A minibinder against the ribonuclease P protein of Rhodospirillales

The target was the protein component of ribonuclease P from Rhodospirillales, with the sequence: MPPTVPRLKRRAEFLKVARQGRKWAAPGLVLQAMSRDGEAPDMRAGFTVSRKVGNAVARNRARRRLKAAAEQILPDWGKPGRDYVLIGRQGTLTRTFPDLVGDLKTALDRVETRRKGGGKGRDARPRRNNAEA

The starting design was a 68-residue helical minibinder, with the sequence: QDFYDLLMSSDSKIYNLVLTFFERKYEERDDEDDDDEEFYEKLLDAFEEVIENGMTSADEIEEFIESL

Modelled complex:
Amino acid sequence: MPPTVPRLKRRAEFLKVARQGRKWAAPGLVLQAMSRDGEAPDMRAGFTVSRKVGNAVARNRARRRLKAAAEQILPDWGKPGRDYVLIGRQGTLTRTFPDLVGDLKTALDRVETRRKGGGKGRDARPRRNNAEA
Amino acid sequence: QDFYDLLMSSDSKIYNLVLTFFERKYEERDDEDDDDEEFYEKLLDAFEEVIENGMTSADEIEEFIESL
């Protein structure tokens, strides 16, 4: 019985992530991430697919692949109190599933380490996650 | 330029105008229980059109979004 990542369900939640979230584009998806003010311990995820990906069949496949990647990776790699939006693109359909998972891992790392502010001394990236486990 | 390239650009002014007008129009459409994913897909399509047509003024963008 695998844990299910809770979902964003309301337009306002998607719009808030769209306005304020950090963004990272990888070959298999675009990830947006926003930190909620945070005593809520869970993360939530939303999934959308551009119509440029294809017809309804193609978009459903892309959504399924994004959801599968998120359910596999977000429980361990996601941060508490985060809202994530995964946006499908052409690569969502064409990359192997391991590559899609790798894209999500990379995007998660990038949205957490990319801070605005003074922009100095922010380049610490301790890539100590279980990348190959 | 693809939508994700435009989304990754730092021009948040146009993006926020599109968001604002799209959100307002969507509330007028009386679409409770709408699919969140479909709403966001329409938003992405609208944003791409604004950029591809070079719309930069709030009036121009508003008129376009309202015509959808």
């Amino acid at each position: 019985m695998p844990p299910t990542v809770p979902r964003l369900k309301r337009r306002a939640e998607f719009l808030k992530v769209a306005r304020q979230g950090r963004k990272w584009a990888a070959p298999g998806l675009v990830l947006q991430a926003m930190s909620r003010d945070g005593e809520a311990p869970d993360m939530r995820a939303g999934f959308t697919v551009s119509r440029k990906v294809g017809n309804a069949v193609a978009r459903n496949r892309a959504r399924r692949r994004l959801k599968a990647a998120a359910e596999q990776i977000l429980p361990d790699w996601g941060k508490p109190g985060r809202d994530y939006v995964l946006i499908g693109r052409q690569g969502t359909l064409t990359r192997t599933f391991p590559d899609l998972v790798g894209d999500l891992k990379t995007a998660l790392d990038r949205v957490e380490t990319r801070r605005k502010g003074g922009g100095k001394g922010r380049d610490a990236r301790p890539r100590r996650n279980n990348a190959e486990a | 330029q693809d939508f994700y390239d435009l989304l990754m650009s730092s021009d948040s002014k146009i993006y926020n105008l599109v968001l604002t007008f799209f959100e307002r129009k969507y509330e007028e459409r009386d679409d409770e229980d709408d699919d969140d994913e479909e709403f966001y897909e329409k938003l992405l399509d609208a944003f791409e059109e604004v950029i591809e047509n070079g719309m930069t003024s709030a009036d121009e963008i508003e008129e376009f979004i309202e015509s959808l």

The site combined exposed nonpolar side chains, including the target's Phe14, Leu15, Val30 and Phe47, with many basic ones, including Arg11, Arg19, Arg51 and Arg63. The binder's first helix lay against the target's strands near Lys23 and Val30, its second followed the target helix running from Arg11 to Arg19, and its third reached from target Lys9 across to Lys52. All structures and binding effects described here were predicted by computer, and none was measured in a laboratory.

The first mutant carried Arg29→Glu, in a binder loop where the arginine had made no lasting contact with the target. It was predicted to bind more avidly than the starting design. The glutamate lay at the edge of contact with target Arg11, and exchanging a positive charge for a negative one probably suited this basic surface even without a close pairing. The mutant became the best design so far.

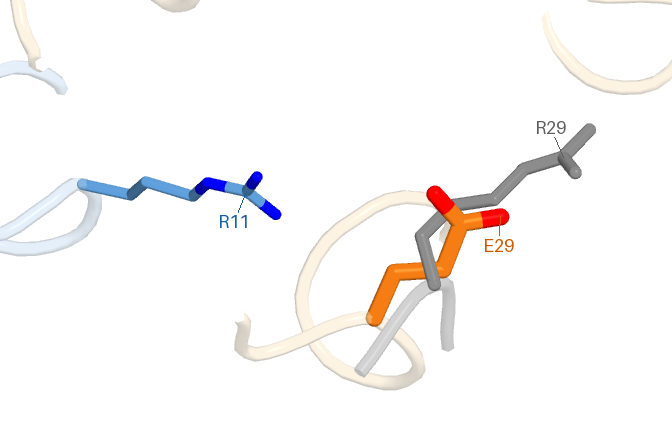
Arg29→Glu beside target Arg11, with the old binder overlaid on the new pose, the old side chain in gray, the new one in orange and the target residue in blue. In every panel, a dashed line is a polar contact in that particular model; the text goes by what most predictions agree on, which may be fewer bonds.

The next mutant combined Met8→Tyr, Leu19→His and Leu44→Thr. Met8 had rested against target Lys23, Trp24 and Ala25, Leu19 against target Ala18 and Arg19, and Leu44 against target Thr48 and Ser50. With these substitutions, the target was expected to find the binder a far looser partner than the best design so far, and they were dropped. The complex could not be modelled reliably. Making three nonpolar contact residues more polar may have spoiled the packing, but no single one could be blamed.

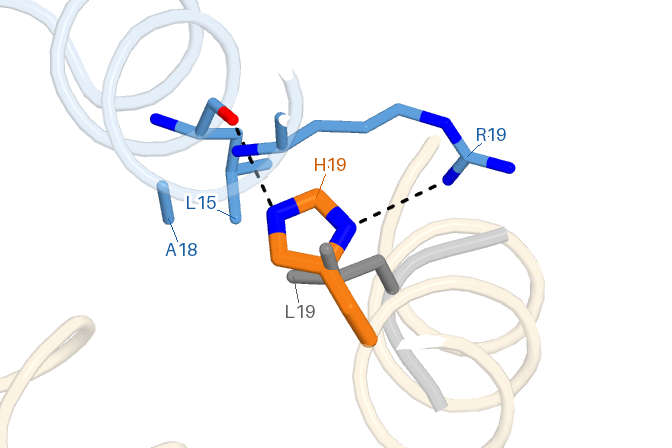
Leu19→His with target Leu15, Ala18 and Arg19.

Ser10→Glu, Asp33→Glu and Asp36→Tyr were made together. The loop residue Ser10 had grazed target Lys23, Asp33 had no regular partner, and Asp36, in the third helix, had lain against target Lys9 and Phe14. Versus the best design so far, this mutant was predicted to be about an equally good binder, and it was not kept. Tyr36 added target Leu8 to the old contacts, while Glu10 brushed target Arg22 and Lys23, and Glu33 target Lys9. The extra contacts brought no evident net benefit.

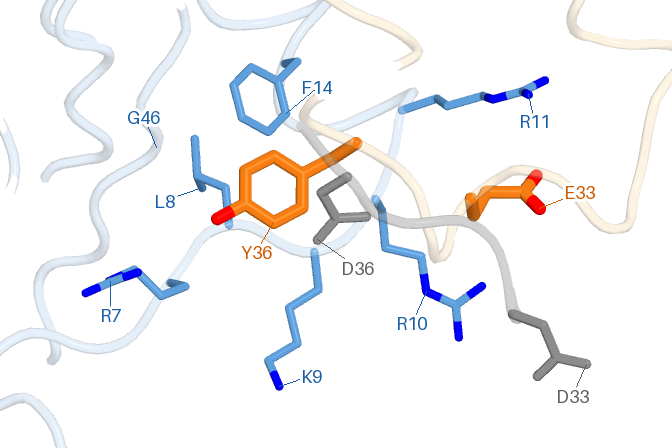
Asp36→Tyr and Asp33→Glu with target residues including Leu8, Lys9, Arg10 and Phe14.

Met8→Tyr was then joined with Phe39→Gln and Asp45→Gln. Met8 had touched the target from Lys23 to Ala25. In the third helix, Phe39 had leaned on target Arg11 and Leu15, and Asp45 had formed a salt bridge with target Arg51. The mutant was predicted to bind less avidly than the best design so far and was set aside. Its placement on the target was uncertain, so the loss of the aromatic ring, the loss of the charge and the bulk of the tyrosine all remained possible causes.

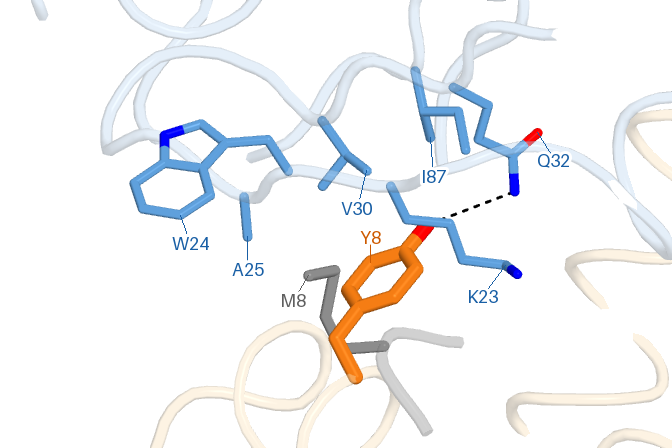
Met8→Tyr with target residues including Lys23, Trp24 and Ala25.

Another mutant carried Glu23→Val and Tyr26→Arg in the second helix and Glu52→Thr in the third. Glu23 had touched target Leu15 and formed a salt bridge with target Arg19, while Tyr26 and Glu52 had just reached target Arg11 and Lys52, respectively. The target was expected to find this binder a far looser partner, and it was discarded. No dependable model of the complex emerged. All three substitutions shifted the binder's charge in the positive direction, a plausible handicap at a basic site.

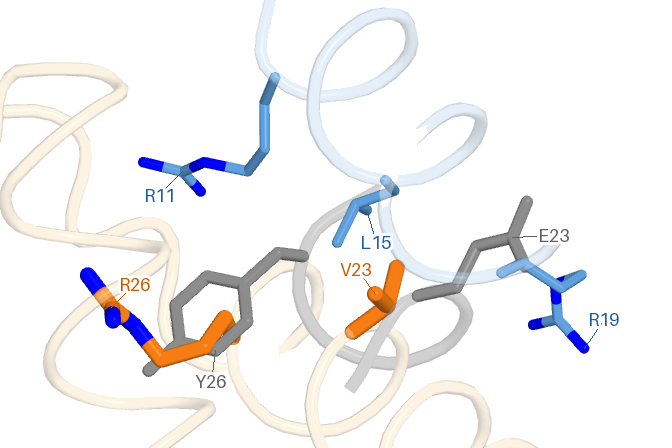
Glu23→Val and Tyr26→Arg with target Arg11, Leu15 and Arg19.

Phe39→Leu, made alone, replaced the ring that had lain against target Arg11 and Leu15. Versus the best design so far, the mutant was predicted to be the weaker binder, so phenylalanine stayed. The leucine's contacts could not be assigned with confidence. Since leucine is also nonpolar, the result suggested that the size or flat face of the ring mattered.

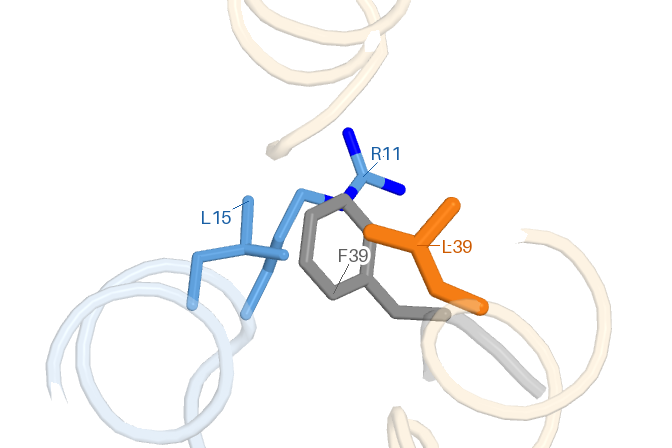
Phe39→Leu with target Arg11 and Leu15.

Phe22→Lys, Glu37→Gln and Phe39→Gln came next. Phe22, in the second helix, had no persistent target contact. Glu37, in the third, had formed salt bridges with target Arg63 and Lys67, and Phe39 had met target Arg11 and Leu15. The mutant was predicted to bind far less avidly than the best design so far and was rejected. It could not be placed reliably on the target. Lost salt bridges, lost ring contacts or a disturbance of the binder's own fold could each have contributed.

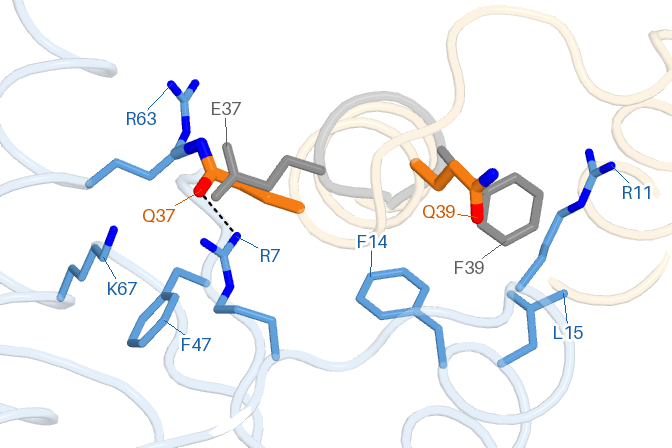
Glu37→Gln and Phe39→Gln with target residues including Arg11, Leu15, Arg63 and Lys67.

Asp36→Leu changed the aspartate that had rested against target Lys9 and Phe14. With this substitution, the target was expected to find the binder a tighter partner, and the mutant became the best design so far. Leu36 lay along target Lys9, Arg10 and Arg11. Lysine and arginine have hydrocarbon stems beneath their charged tips, and leucine may have fitted these better than an aspartate that formed no salt bridge.

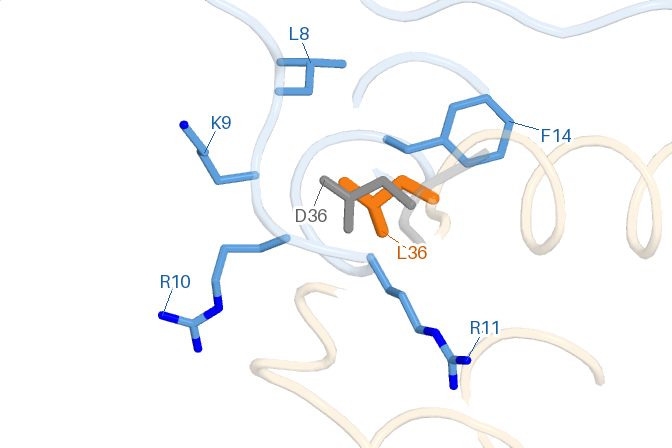
Asp36→Leu with target Leu8, Lys9, Arg10, Arg11 and Phe14.

Asp31→Asn, Phe39→Trp and Glu41→Ala were introduced together. The loop residue Asp31 had formed a salt bridge with target Arg10, and Phe39 had touched target Arg11, Phe14 and Leu15. Glu41, in the third helix, had paired with target Arg59 and Arg63 and made a backbone hydrogen bond to target Thr48. Versus the best design so far, this mutant was predicted to be the stronger binder, and all three substitutions were carried forward.

Asn31 only skimmed target Arg11, Trp39 lay against target Arg11 and Leu15, and Ala41 kept the backbone bond. The binder's Glu38 took over the salt bridges to Arg59 and Arg63, and its Glu37 gained contact with target Phe47, although Leu44 lost contact with target Thr48 and Glu48 lost a hydrogen bond to target Ser50. The larger ring or the rearranged charges may have helped, but their effects could not be separated.

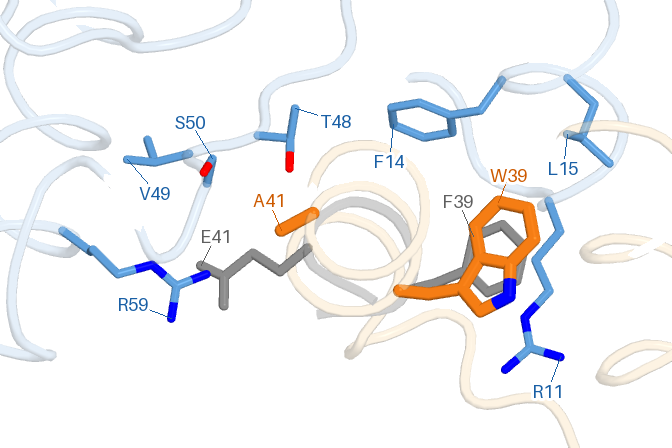
Glu41→Ala and Phe39→Trp with target residues including Arg11, Leu15, Thr48 and Arg59.

Asp30→Ala removed a loop carboxylate that had lightly touched target Arg11. The mutant was predicted to bind much as the best design so far did, and it was not adopted. The alanine made no lasting contact, while elsewhere the binder's Asp2 gained a salt bridge with target Arg89. Asp30 seemed to contribute little.

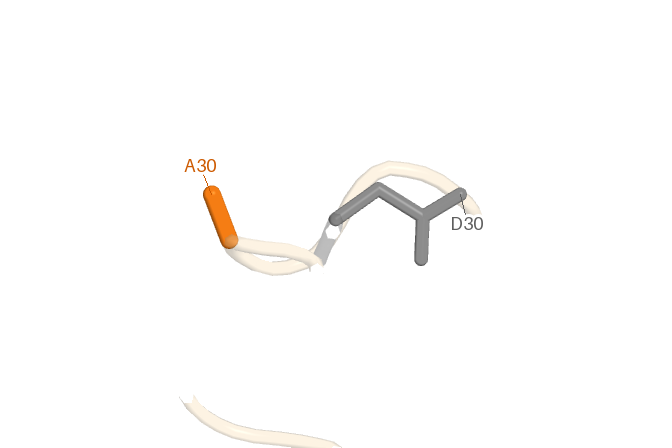
Asp30→Ala, with the old binder overlaid on the new pose and no target residue near enough to be drawn.

Glu37→Tyr replaced a residue that had touched target Phe47, formed salt bridges with target Arg63 and Lys67, and made a backbone hydrogen bond to target Thr48. The target was expected to find this mutant a looser partner, and glutamate was retained. Tyr37 kept the backbone bond and leaned on Arg63, and the binder's Tyr26 and Asp30 settled against target Arg11. These contacts apparently did not make up for the lost charge pairing.

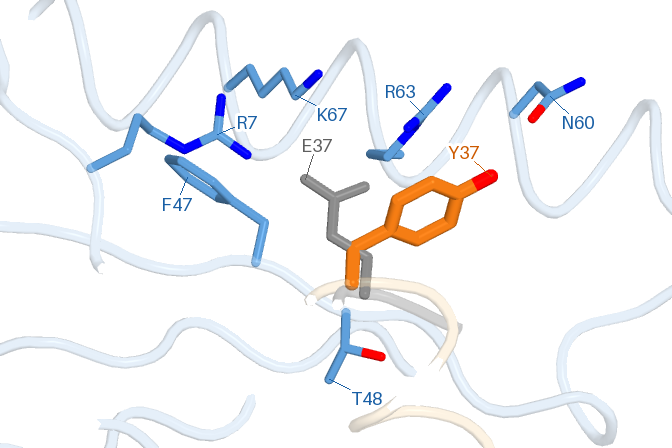
Glu37→Tyr with target residues including Phe47, Thr48, Arg63 and Lys67.

Asp33→Glu was then made alone, at a loop position with no regular target contact. Versus the best design so far, the mutant was predicted to be about as good a binder, and it was not kept. The longer side chain also found no partner, which was consistent with the result, although the binder's Tyr26 lost a backbone hydrogen bond to target Arg11.

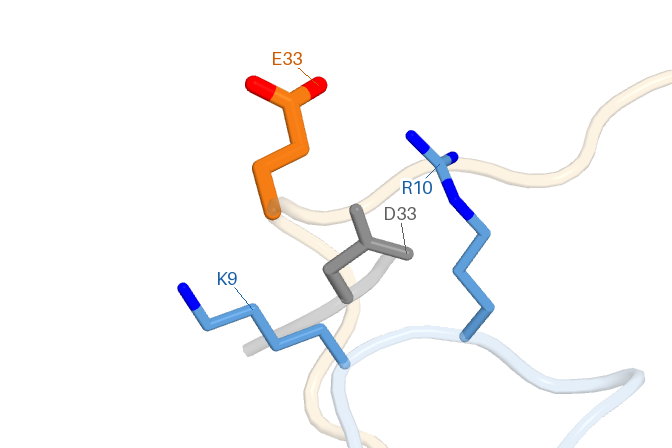
Asp33→Glu with target Lys9 and Arg10.

Glu48→Tyr altered a third-helix residue that had rested against target Lys52. The mutant was predicted to bind about as avidly as the best design so far, which stayed unchanged. The tyrosine rested against the same lysine. The glutamate had formed no salt bridge there, which may explain why its charge was dispensable.

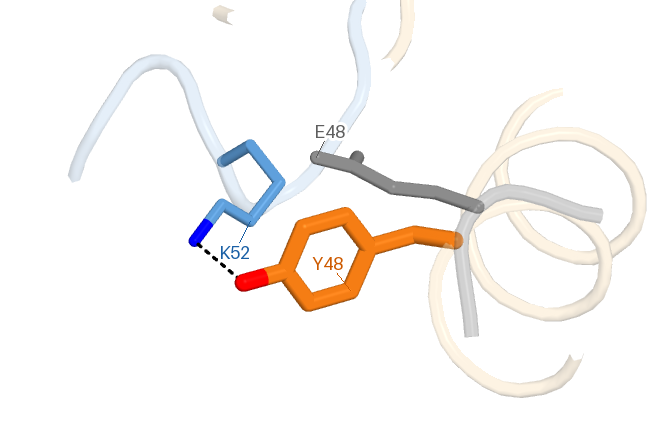
Glu48→Tyr with target Lys52.

Glu37→Leu returned to the glutamate that had paired with target Arg63 and Lys67 and contacted target Phe47 and Thr48. With leucine there, the target was expected to find the binder a far looser partner, and the substitution was dropped. Leu37 touched only Arg63, with neither salt bridges nor the backbone bond. The binder's Ala41 also lost its backbone bond to Thr48, and Tyr40 its contact with target Ala18. This wider loosening of the third helix may be why leucine fared worse than tyrosine.

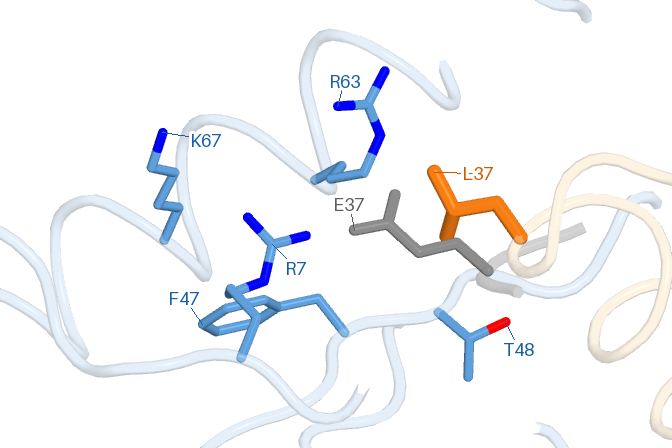
Glu37→Leu with target Arg7, Phe47, Thr48, Arg63 and Lys67.

Asn31→Glu changed the loop residue that had only skimmed target Arg11. Versus the best design so far, this mutant was predicted to be by far the stronger binder, and it took that design's place. Glu31 lay against Arg11 and hydrogen-bonded to its backbone, so greater reach and a negative charge probably both suited this basic segment. The binder's amino-terminal contacts shifted too, which may have contributed: Asp2 paired with target Arg89, Phe3 met target Ile87, Tyr4 traded target Arg89 for Ala25, and Met8 left target Lys23 and Trp24.

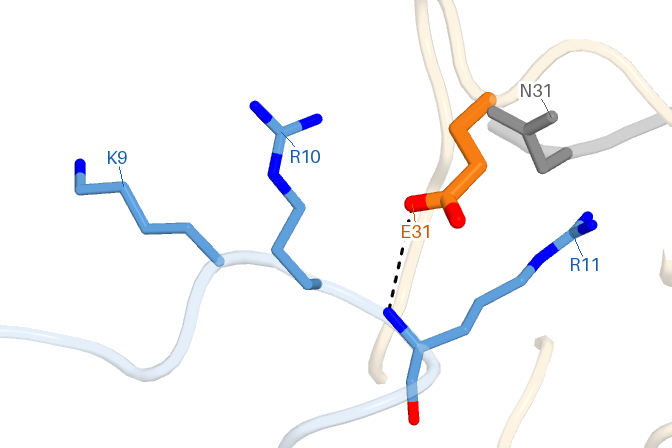
Asn31→Glu with target Lys9, Arg10 and Arg11.

Trp39→Asp replaced the ring lying against target Arg11 and Leu15. The mutant was predicted to bind far less avidly than the best design so far and was rejected. Asp39 formed a salt bridge with Arg11 but no longer touched Leu15. Contacts of the first helix also changed, with Asp5 losing a salt bridge to target Arg89. Even at this basic site, a new charge pair was apparently a poor exchange for a broad aromatic surface.

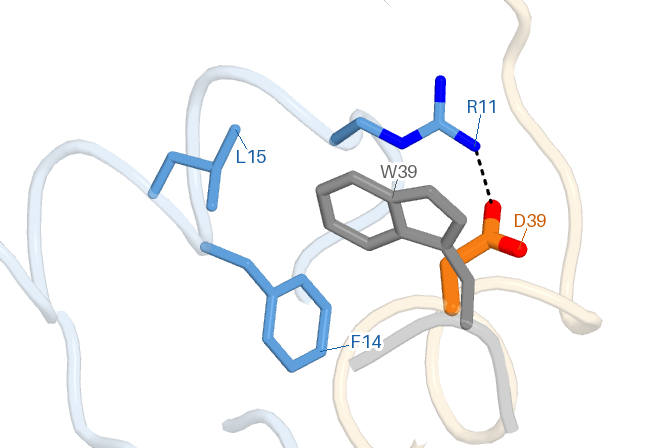
Trp39→Asp with target Arg11, Phe14 and Leu15.

Ala41→Ser added a hydroxyl to a residue whose contact had been a backbone hydrogen bond to target Thr48. The target was expected to find this mutant a far looser partner, and alanine stayed. Ser41 kept the bond, so the local contacts did not explain the result. Farther away, the binder's Phe3 left target Ile87, Tyr26 no longer rested on target Arg11, and the contacts of Tyr4 and Met8 shifted. Serine's lower tendency to form a helix was one possible cause.

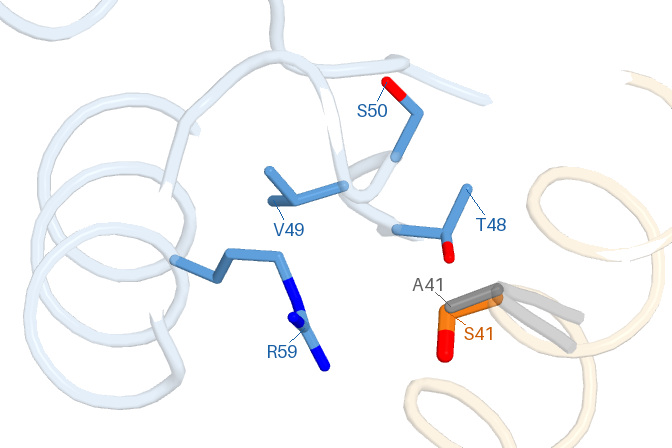
Ala41→Ser with target Thr48, Val49, Ser50 and Arg59.

The best design overall was the one produced by Asn31→Glu. It differed from the start by Arg29→Glu, Asp31→Glu (by way of asparagine), Asp36→Leu, Phe39→Trp and Glu41→Ala. It was predicted to bind far more strongly than the starting design, and its interface was modelled with confidence. Its sequence was: QDFYDLLMSSDSKIYNLVLTFFERKYEEEDEEDDDLEEWYAKLLDAFEEVIENGMTSADEIEEFIESL

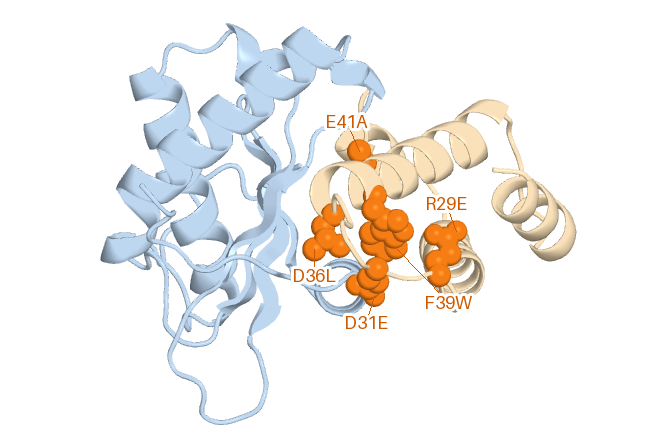
The whole final complex, with the target in pale blue, the binder in pale orange and the side chains that differ from the start as orange spheres.

The predictions favored a binder that met this basic target with well-placed acidic residues around a nonpolar center. In the third helix, they favored glutamate at position 37, paired with target Arg7, Arg63 and Lys67, a large aromatic ring at 39 against target Arg11 and Leu15, leucine over aspartate at 36, and alanine over serine at 41. In the preceding loop, they favored glutamates at 29 and 31, both directed at target Arg11. The binder's Leu19, Glu23, Leu44 and Asp45 also lined the final interface but had been changed only alongside other residues, and Tyr40, which lay against target Phe14 and hydrogen-bonded to target Gln32, was never varied. Positions 30, 33 and 48 tolerated the substitutions tried. The changes to avoid, according to the predictions, were removing the charge at 37, replacing the ring at 39 with a smaller side chain, even an acidic one, placing serine at 41, and giving up several nonpolar or acidic contacts at once.